Designing an antibody Fv against a Mucilaginibacter DNA glycosylase

The site on this G:T/U-mismatch repair DNA glycosylase from Mucilaginibacter mixes aromatic rings with glutamates, spread over a helix and neighboring loops. A binder has to cover the greasy surfaces while compensating any carboxylate it takes out of water. All structures and binding outcomes described here come from computation rather than experiment.

Target sequence: MNPIHTPRPTIEWKAQLDDGSDFYTEEAIAESDKLIDNYLSALQVATNEYAMWKAIETAVKAFDQLNMDHDYFIETTEREDLAAYIQKAAEAAGLFYDGDVTEEWREEW

Starting Fv: VH: QVQLKESGPGLVAPSQSLSITCTVSGFSITKYYANWVRQPPEKGLEWLGMIKRRGTTEYNSALKSRLSITKDNSKSQVFLKMNSLQTDDTARYYCAMWTFLEEEPYWGQGTLVTVSA VL: NIMMTQSPSSLAVSAGEKVTMSCKSSQSLRNNNINNDRLAWYQQKPGQSPKLLIYWASIRYSGVPDRFTGSGSGTDFTLTINSVQTEDLAVYYCHQWYRGSTFGGGTKLEIK

The predicted pose of the binder on its target:
């Protein structure tokens, strides 16, 4: 798996929280980082395209639940940044797709 | 218990249109690509077309001008319309569901459509 | 449409024998430079609807016996049954979902 040079969206969310934003919480950010860690770990061990898609599906569904649990804080900007990050990580693992890789499973963000 | 049930006319006259309804129970169709596949007697499977989870359709290019696939997620129903039937359109018509990744395939038992004068 | 060509059209073997059958696509079913192709194998027993055996060229579907093996990539794919059982009497279809969907013409397996 190639290095991922795009920073996690949670880095910016944390910066805004530290600047006094009420939009994010420490809990939402911590849980988001855990989901991203799980996603990257799944991509690291994936040996084929099917396994990479399953990692994407799992991550997207987990963020559905996280968004529901945290007052739907993932809005347009957060969604775009998160979807782009998930896709960049998949590309670093060797999966290229013309379209939004998250669209097939995204229900709540 | 999962079930896909095709309901169609049985007998159709040449040049008429075919309408078949697939009614699904036991799972939500919102996550699946819904497909129509036919099989003439003693012959192989022929894919007709599909409707994707968000409503985009794709059709077998040889049949595209005669086909229309729609769905109603709230009623768990998928619809096939096929125009200008001829006797070589006689076949068992199946609805089939699978995901973007070809997972969890579900097939109905099929309904026989005979095209005869 | 991507064309799918299966061979042989039929074959007969004794129980316990190894069987191979071929599926060729008119264009590559591989979108990326990583493993797996968008190719499946279905089994259709007499009077039944098709059942998935293999997807992504080589992954056995849940509940499928390990005597069924899918292999190949790009345009050339093989289904192997390592020790044929009497219940394997069926027509076997390859299926692509890379662009739209196409089934091959089928290979009929008979048991002597």
């Amino acid at each position: 798996m190639n290095p991922i040079h795009t920073p996690r969206p949670t880095i910016e969310w944390k910066a805004q929280l530290d600047d006094g934003s009420d939009f994010y919480t420490e809990e939402a950010i911590a849980e988001s980082d855990k989901l991203i860690d799980n996603y990257l770990s799944a991509l690291q061990v994936a040996t084929n395209e099917y396994a990479m898609w399953k990692a994407i599906e799992t991550a997207v569904k987990a963020f559905d639940q996280l968004n529901m649990d945290h007052d739907y804080f993932i809005e347009t900007t957060e969604r775009e940044d998160l979807a782009a990050y998930i896709q960049k990580a998949a590309e670093a693992a060797g999966l290229f797709y013309d379209g939004d890789v998250t669209e097939e499973w995204r229900e709540e963000w | 218990q999962v079930q896909l049930k095709e309901s169609g006319p049985g007998l159709v006259a040449p040049s008429q249109s075919l309408s078949i309804t697939c009614t699904v129970s036991g799972f939500s169709i919102t996550k699946y690509y819904a497909n129509w596949v036919r099989q003439p007697p003693e012959k192989g499977l022929e894919w007709l077309g599909m409707i994707k989870r968000r409503g985009t359709t794709e059709y077998n290019s040889a049949l595209k001008s005669r086909l229309s696939i729609t769905k109603d997620n709230s009623k768990s129903q998928v619809f096939l319309k096929m125009n200008s039937l001829q006797t070589d359109d006689t076949a068992r018509y199946y609805c089939a569901m699978w995901t973007f990744l070809e997972e969890e395939p579900y097939w109905g038992q099929g309904t026989l459509v005979t095209v005869s004068a | 449409n991507i064309m799918m060509t299966q061979s042989p059209s039929s074959l007969a073997v004794s129980a316990g024998e190894k069987v191979t059958m071929s599926c060729k696509s008119s264009q590559s079913l591989r979108n990326n430079n990583i493993n797996n192709d968008r190719l499946a194998w279905y089994q259709q027993k007499p009077g039944q609807s098709p059942k998935l055996l293999i997807y992504w060229a080589s992954i056995r579907y849940s509940g499928v016996p390990d005597r069924f093996t899918g292999s190949g990539s790009g345009t050339d794919f093989t289904l192997t049954i390592n020790s044929v059982q009497t219940e394997d009497l069926a027509v076997y279809y390859c299926h692509q979902w890379y662009r739209g969907s196409t089934f091959g013409g089928g290979t009929k397996l008979e048991i002597k």

Numbering is sequential along each chain. Binder residues carry the prefix VH or VL, and residues without a prefix belong to the target.

Variant 1. VH Y33R, in CDR-H1, is predicted to be tolerated, with no clear gain. The tyrosine hydrogen-bonds to E104 and rests against it, whereas arginine forms a salt bridge. One way of satisfying this carboxylate seems about as good as the other, and the starting design remains the current lead.

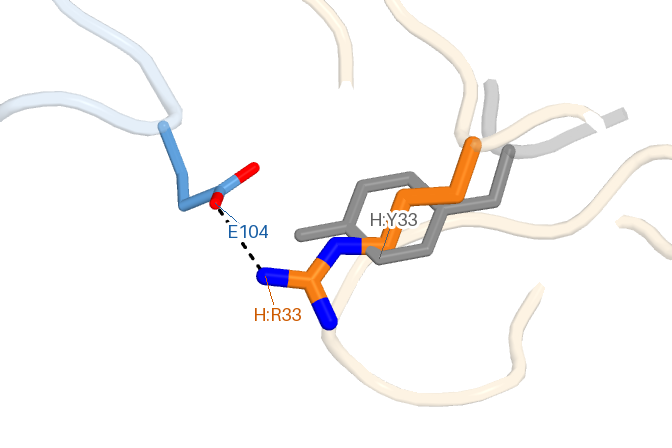
VH Y33R beside E104, with the old side chain in gray, the new one in orange and the target in blue. Only one of the repeated predictions is pictured each time, with dashes for its possible hydrogen bonds; some don't hold up in repeat predictions, and the text doesn't count them.

Variant 2. With VL W56F, in CDR-L2, predicted affinity decreases. Tryptophan spans E49, Y50 and W53 on the helix, but phenylalanine here reaches only Y50. A backbone hydrogen bond between VL N35 and E49 also goes. Reduced coverage of the helix is the likely cost.

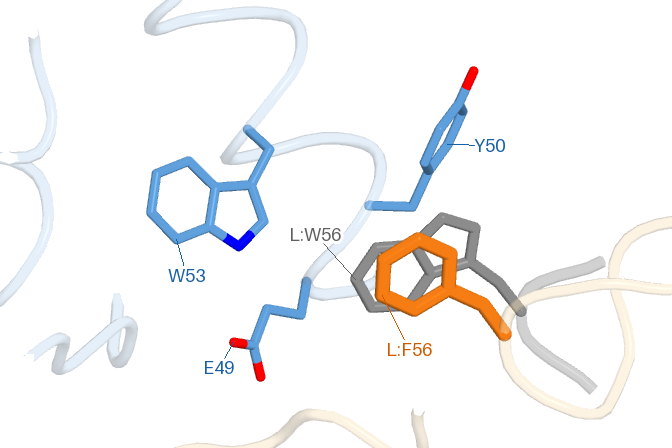
VL W56F with E49, Y50 and W53.

Variant 3. Combining VH Y33I, VH L101W and VL I34P is predicted to be severely damaging. Originally, these positions respectively engage E104, the aromatic group of Y50, W53 and W105, and a patch formed by E49, M52, G94 and L95. The variant cannot be placed reliably on the target, so its contacts are unknown and no single substitution can be blamed.

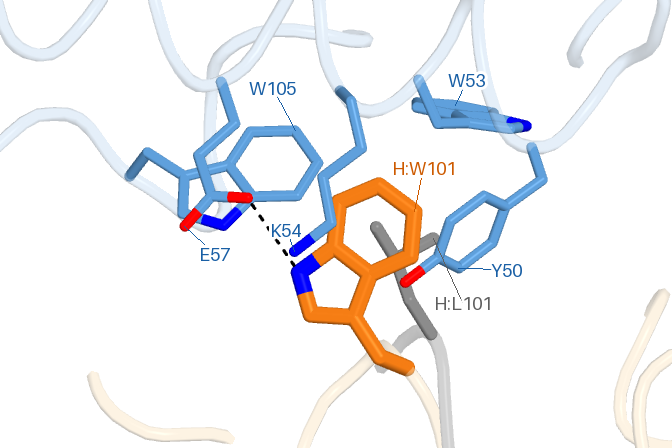
VH L101W with Y50, W53, K54, E57 and W105.

Variant 4. VL I34L, in CDR-L1, leaves predicted affinity essentially unchanged. Leucine covers E49, M52, G94 and L95 just as its isomer does, and VL N31 gains a hydrogen bond to E49. The patch appears to accept either branching pattern, and the substitution is not adopted here.

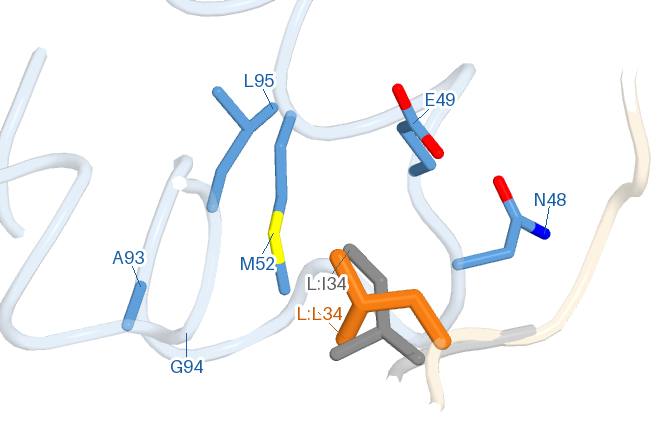
VL I34L among N48, E49, M52, A93, G94 and L95.

Variant 5. The CDR-L1 pair VL N35S and VL D37S is predicted to improve binding, and this variant becomes the current lead. VL S35 keeps the hydrogen bonds to the T47 and E49 backbones but gives up packing against N48. Neither VL D37 nor VL S37 makes a lasting target contact. Elsewhere, VL N31 gains a hydrogen bond to E49 and packing on F96, and VH R53 reaches the E103 backbone. Removing a negative charge near an acidic target may help, as may a resettled loop, but the two substitutions cannot be separated.

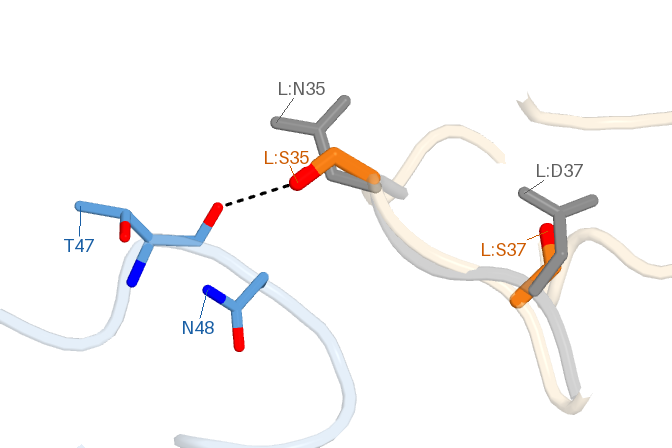
VL N35S and VL D37S with T47 and N48.

Variant 6. VH R53I, in CDR-H2, is computed to be neutral and is not kept. Isoleucine still leans on E104 but loses the arginine's salt bridge to E107 and its hydrogen bonds to the E103 and E104 backbones. VH K31 takes over the pairing with E107, which may offset the loss.

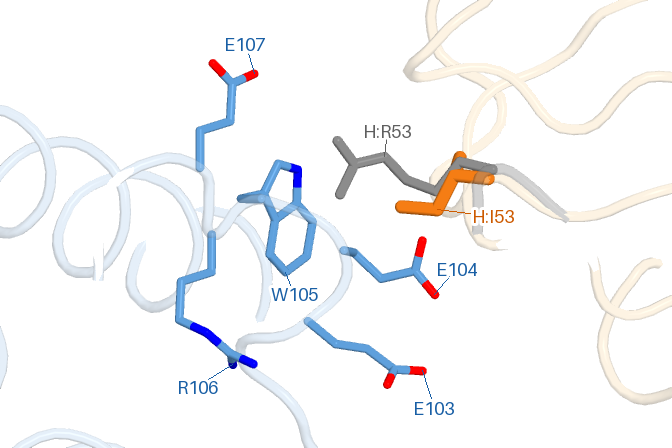
VH R53I beside the target loop from E103 to E107.

Variant 7. Predicted affinity holds steady with VH E103M, in CDR-H3, so the current lead stands. The glutamate hydrogen-bonds to Y50 and pairs with K54, but also sits near the like-charged E57. Methionine makes no persistent contact, while VH E102 picks up Y50 and VH L101 extends onto K54 and E57. These gains and the relief of repulsion plausibly balance the lost bonds.

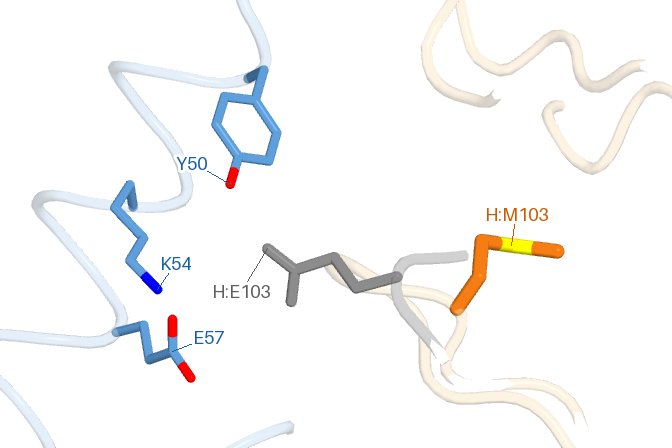
VH E103M with Y50, K54 and E57.

Variant 8. VH L101N together with VL S35T is predicted to impair binding. Asparagine stays against Y50 and W53 but loses W105, and it puts a polar amide among aromatic rings. Threonine only grazes T47, without the serine's two hydrogen bonds to the target backbone. Either change could account for the decline.

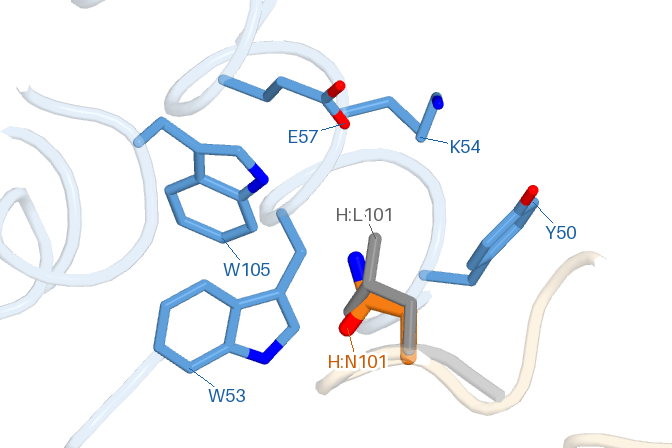
VH L101N with Y50, W53, K54, E57 and W105.

Variant 9. The pairing of VL I34Y and VL R38K is computed to be unfavorable. Tyrosine loses the isoleucine's hold on E49, M52 and L95, perhaps because the ring fits the patch poorly. Lysine keeps the positive charge but not the salt bridge to E49, suggesting that arginine's reach and geometry matter. VL N31 also loses contacts with E49 and F96, so the weakening is spread across CDR-L1.

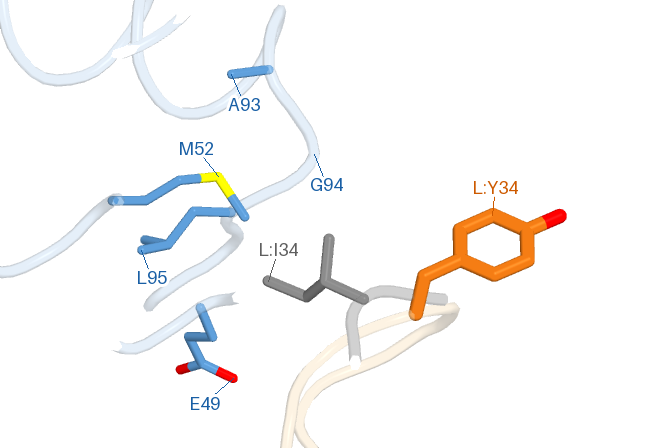
VL I34Y with E49, M52, A93, G94 and L95.

Variant 10. VL I34L is tried again, now alongside the two serines, and predicted affinity increases. In this background isoleucine no longer touches G94, and leucine restores that contact while keeping E49, M52 and L95. This may explain why the same exchange was neutral earlier, when G94 was already covered. The variant becomes the current lead even though VL S35 and VL N36 shed hydrogen bonds to the stretch from T47 to E49.

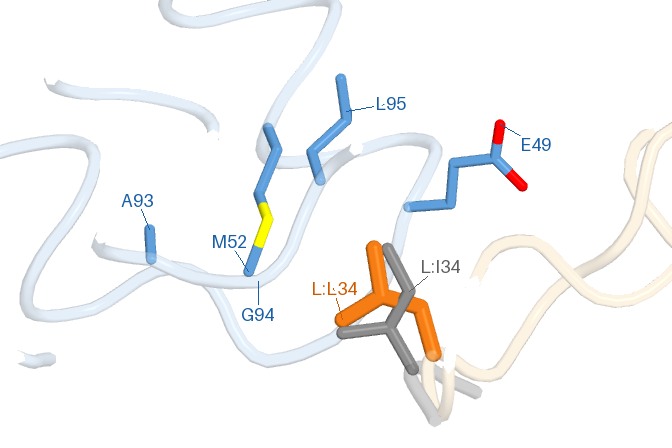
VL I34L with E49, M52, A93, G94 and L95.

Variant 11. VL R99S, in CDR-L3, makes no appreciable difference to predicted binding and is not retained. Neither side chain steadily engages the target, so the arginine's charge probably contributes little.

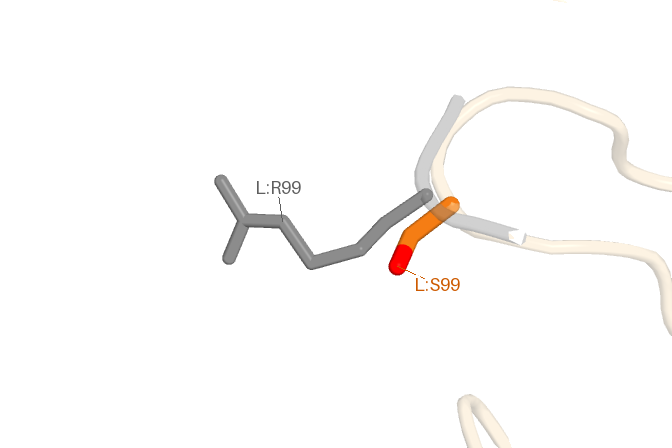
VL R99S, with no target residue near enough to draw.

Variant 12. In CDR-H2, VH R54Y is predicted to be tolerated, without displacing the current lead. Tyrosine still lies against E103, but the salt bridge to it and the hydrogen bonds to the E103 and R106 backbones disappear. So does the close approach of like charges at R106, which may make the trade even.

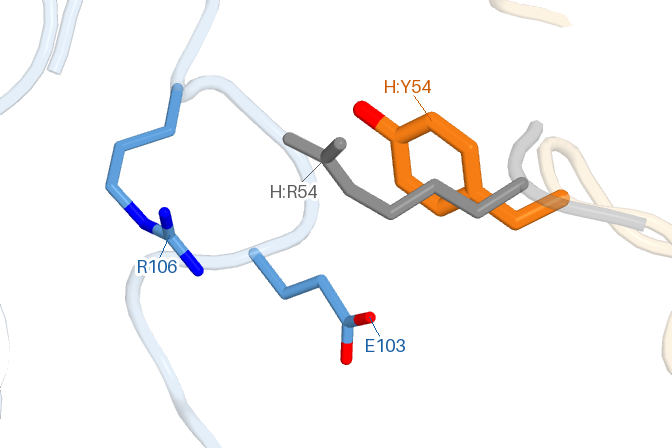
VH R54Y with E103 and R106.

Variant 13. Together, VH Y33R, VH E102M and VL W56F are predicted to be advantageous, and all three enter the current lead. VH R33 replaces the tyrosine's hydrogen bond to E104 with a salt bridge. Neither VH E102 nor VH M102 holds a target contact, but the exchange removes another negative charge. VL F56 now spans E49, Y50 and W53, as it did not in variant 2. A more positive binder with preserved helix coverage is a reasonable explanation, although no substitution is isolated in this background and the salt bridge from VH R54 to E103 is lost.

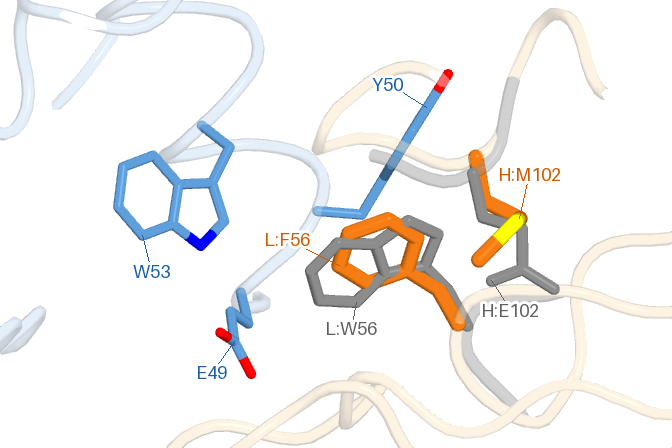
VL W56F and VH E102M with E49, Y50 and W53.

Variant 14. With VL L34N, VL S35K and VL R38E, predicted affinity decreases sharply. Asparagine abandons the leucine's patch around M52 and L95, and lysine merely brushes E49, without the backbone hydrogen bond. Glutamate turns the salt bridge with E49 into a meeting of like charges. Lost packing and repulsion probably compound each other, though their shares are unknown.

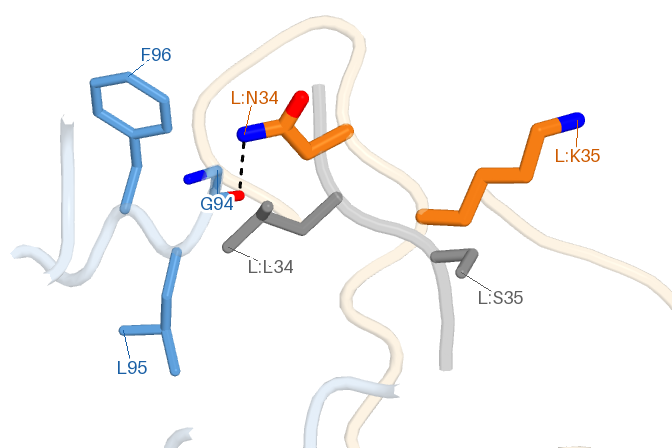
VL L34N and VL S35K near G94, L95 and F96, with the old binder laid onto the new pose.

Variant 15. Repeated on the current lead, VL R99S is again computed to be neutral and is left out. The position still has no stable contact with the target, consistent with a place outside the interface.

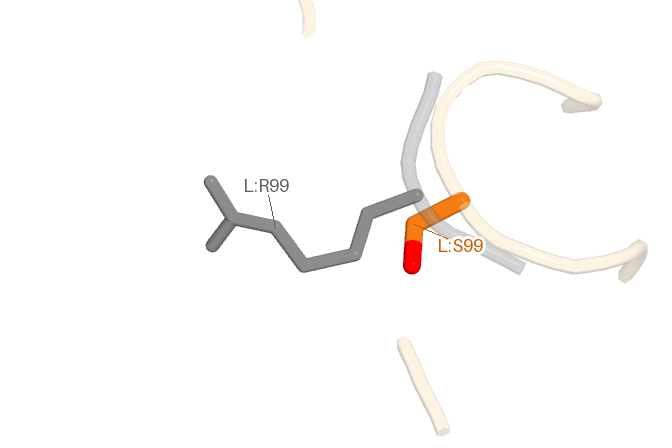
VL R99S, with no target residue within drawing range.

Variant 16. VL F56M is predicted to be tolerated but brings no advantage. Methionine keeps E49 and Y50 while losing W53, and VL L34 slips off G94. In possible compensation, VH R33 hydrogen-bonds to Y97 and VH L101 regains Y50.

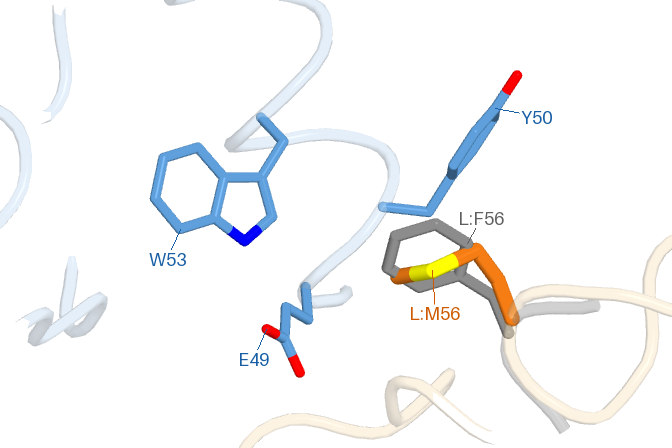
VL F56M with E49, Y50 and W53.

The best design overall is variant 13, which carries VH Y33R, VH E102M, VL I34L, VL N35S, VL D37S and VL W56F. Its interface is modelled with confidence, and its predicted binding is far better than that of the starting Fv.

Final Fv: VH: QVQLKESGPGLVAPSQSLSITCTVSGFSITKYRANWVRQPPEKGLEWLGMIKRRGTTEYNSALKSRLSITKDNSKSQVFLKMNSLQTDDTARYYCAMWTFLMEEPYWGQGTLVTVSA VL: NIMMTQSPSSLAVSAGEKVTMSCKSSQSLRNNNLSNSRLAWYQQKPGQSPKLLIYFASIRYSGVPDRFTGSGSGTDFTLTINSVQTEDLAVYYCHQWYRGSTFGGGTKLEIK

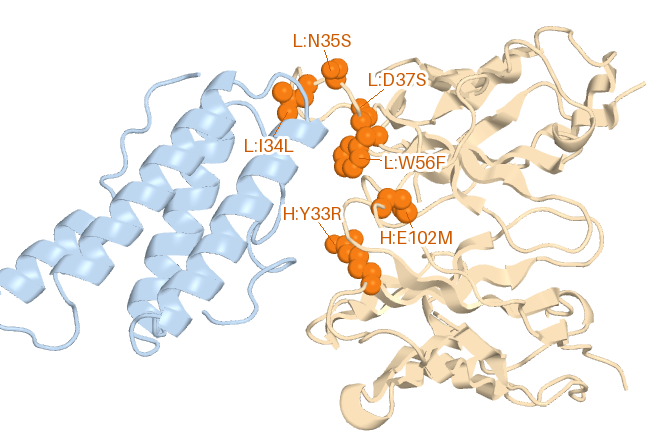
The whole final complex, with the target in pale blue, the binder in pale orange and side chains that differ from the start as orange spheres.

For this target, the predictions favor a CDR-L1 that fits closely around E49. That means an aliphatic side chain, preferably VL L34, against M52, G94 and L95, a small VL S35 bonding backbone to backbone with E49, and VL R38 pairing with its carboxylate. The target's aromatic surface is best met by hydrophobic groups, namely VH L101, VL F56 or another side chain that covers both E49 and Y50, and VH F100, which was never varied. The acidic loop around E103, E104 and E107 accepts VH R33, VH R53 and VH R54, although each position also tolerates an uncharged alternative. Removing binder carboxylates that have no partner accompanies two of the predicted gains, but was never tested alone.

The changes to avoid, all judged from combinations, are proline, tyrosine or asparagine in place of VL L34, threonine or lysine in place of VL S35, asparagine or tryptophan in place of VH L101, and loss of VL R38, particularly to an acid facing E49. Because the same substitution can fare differently once its neighbors change, the predictions also favor retesting conservative exchanges on each new lead.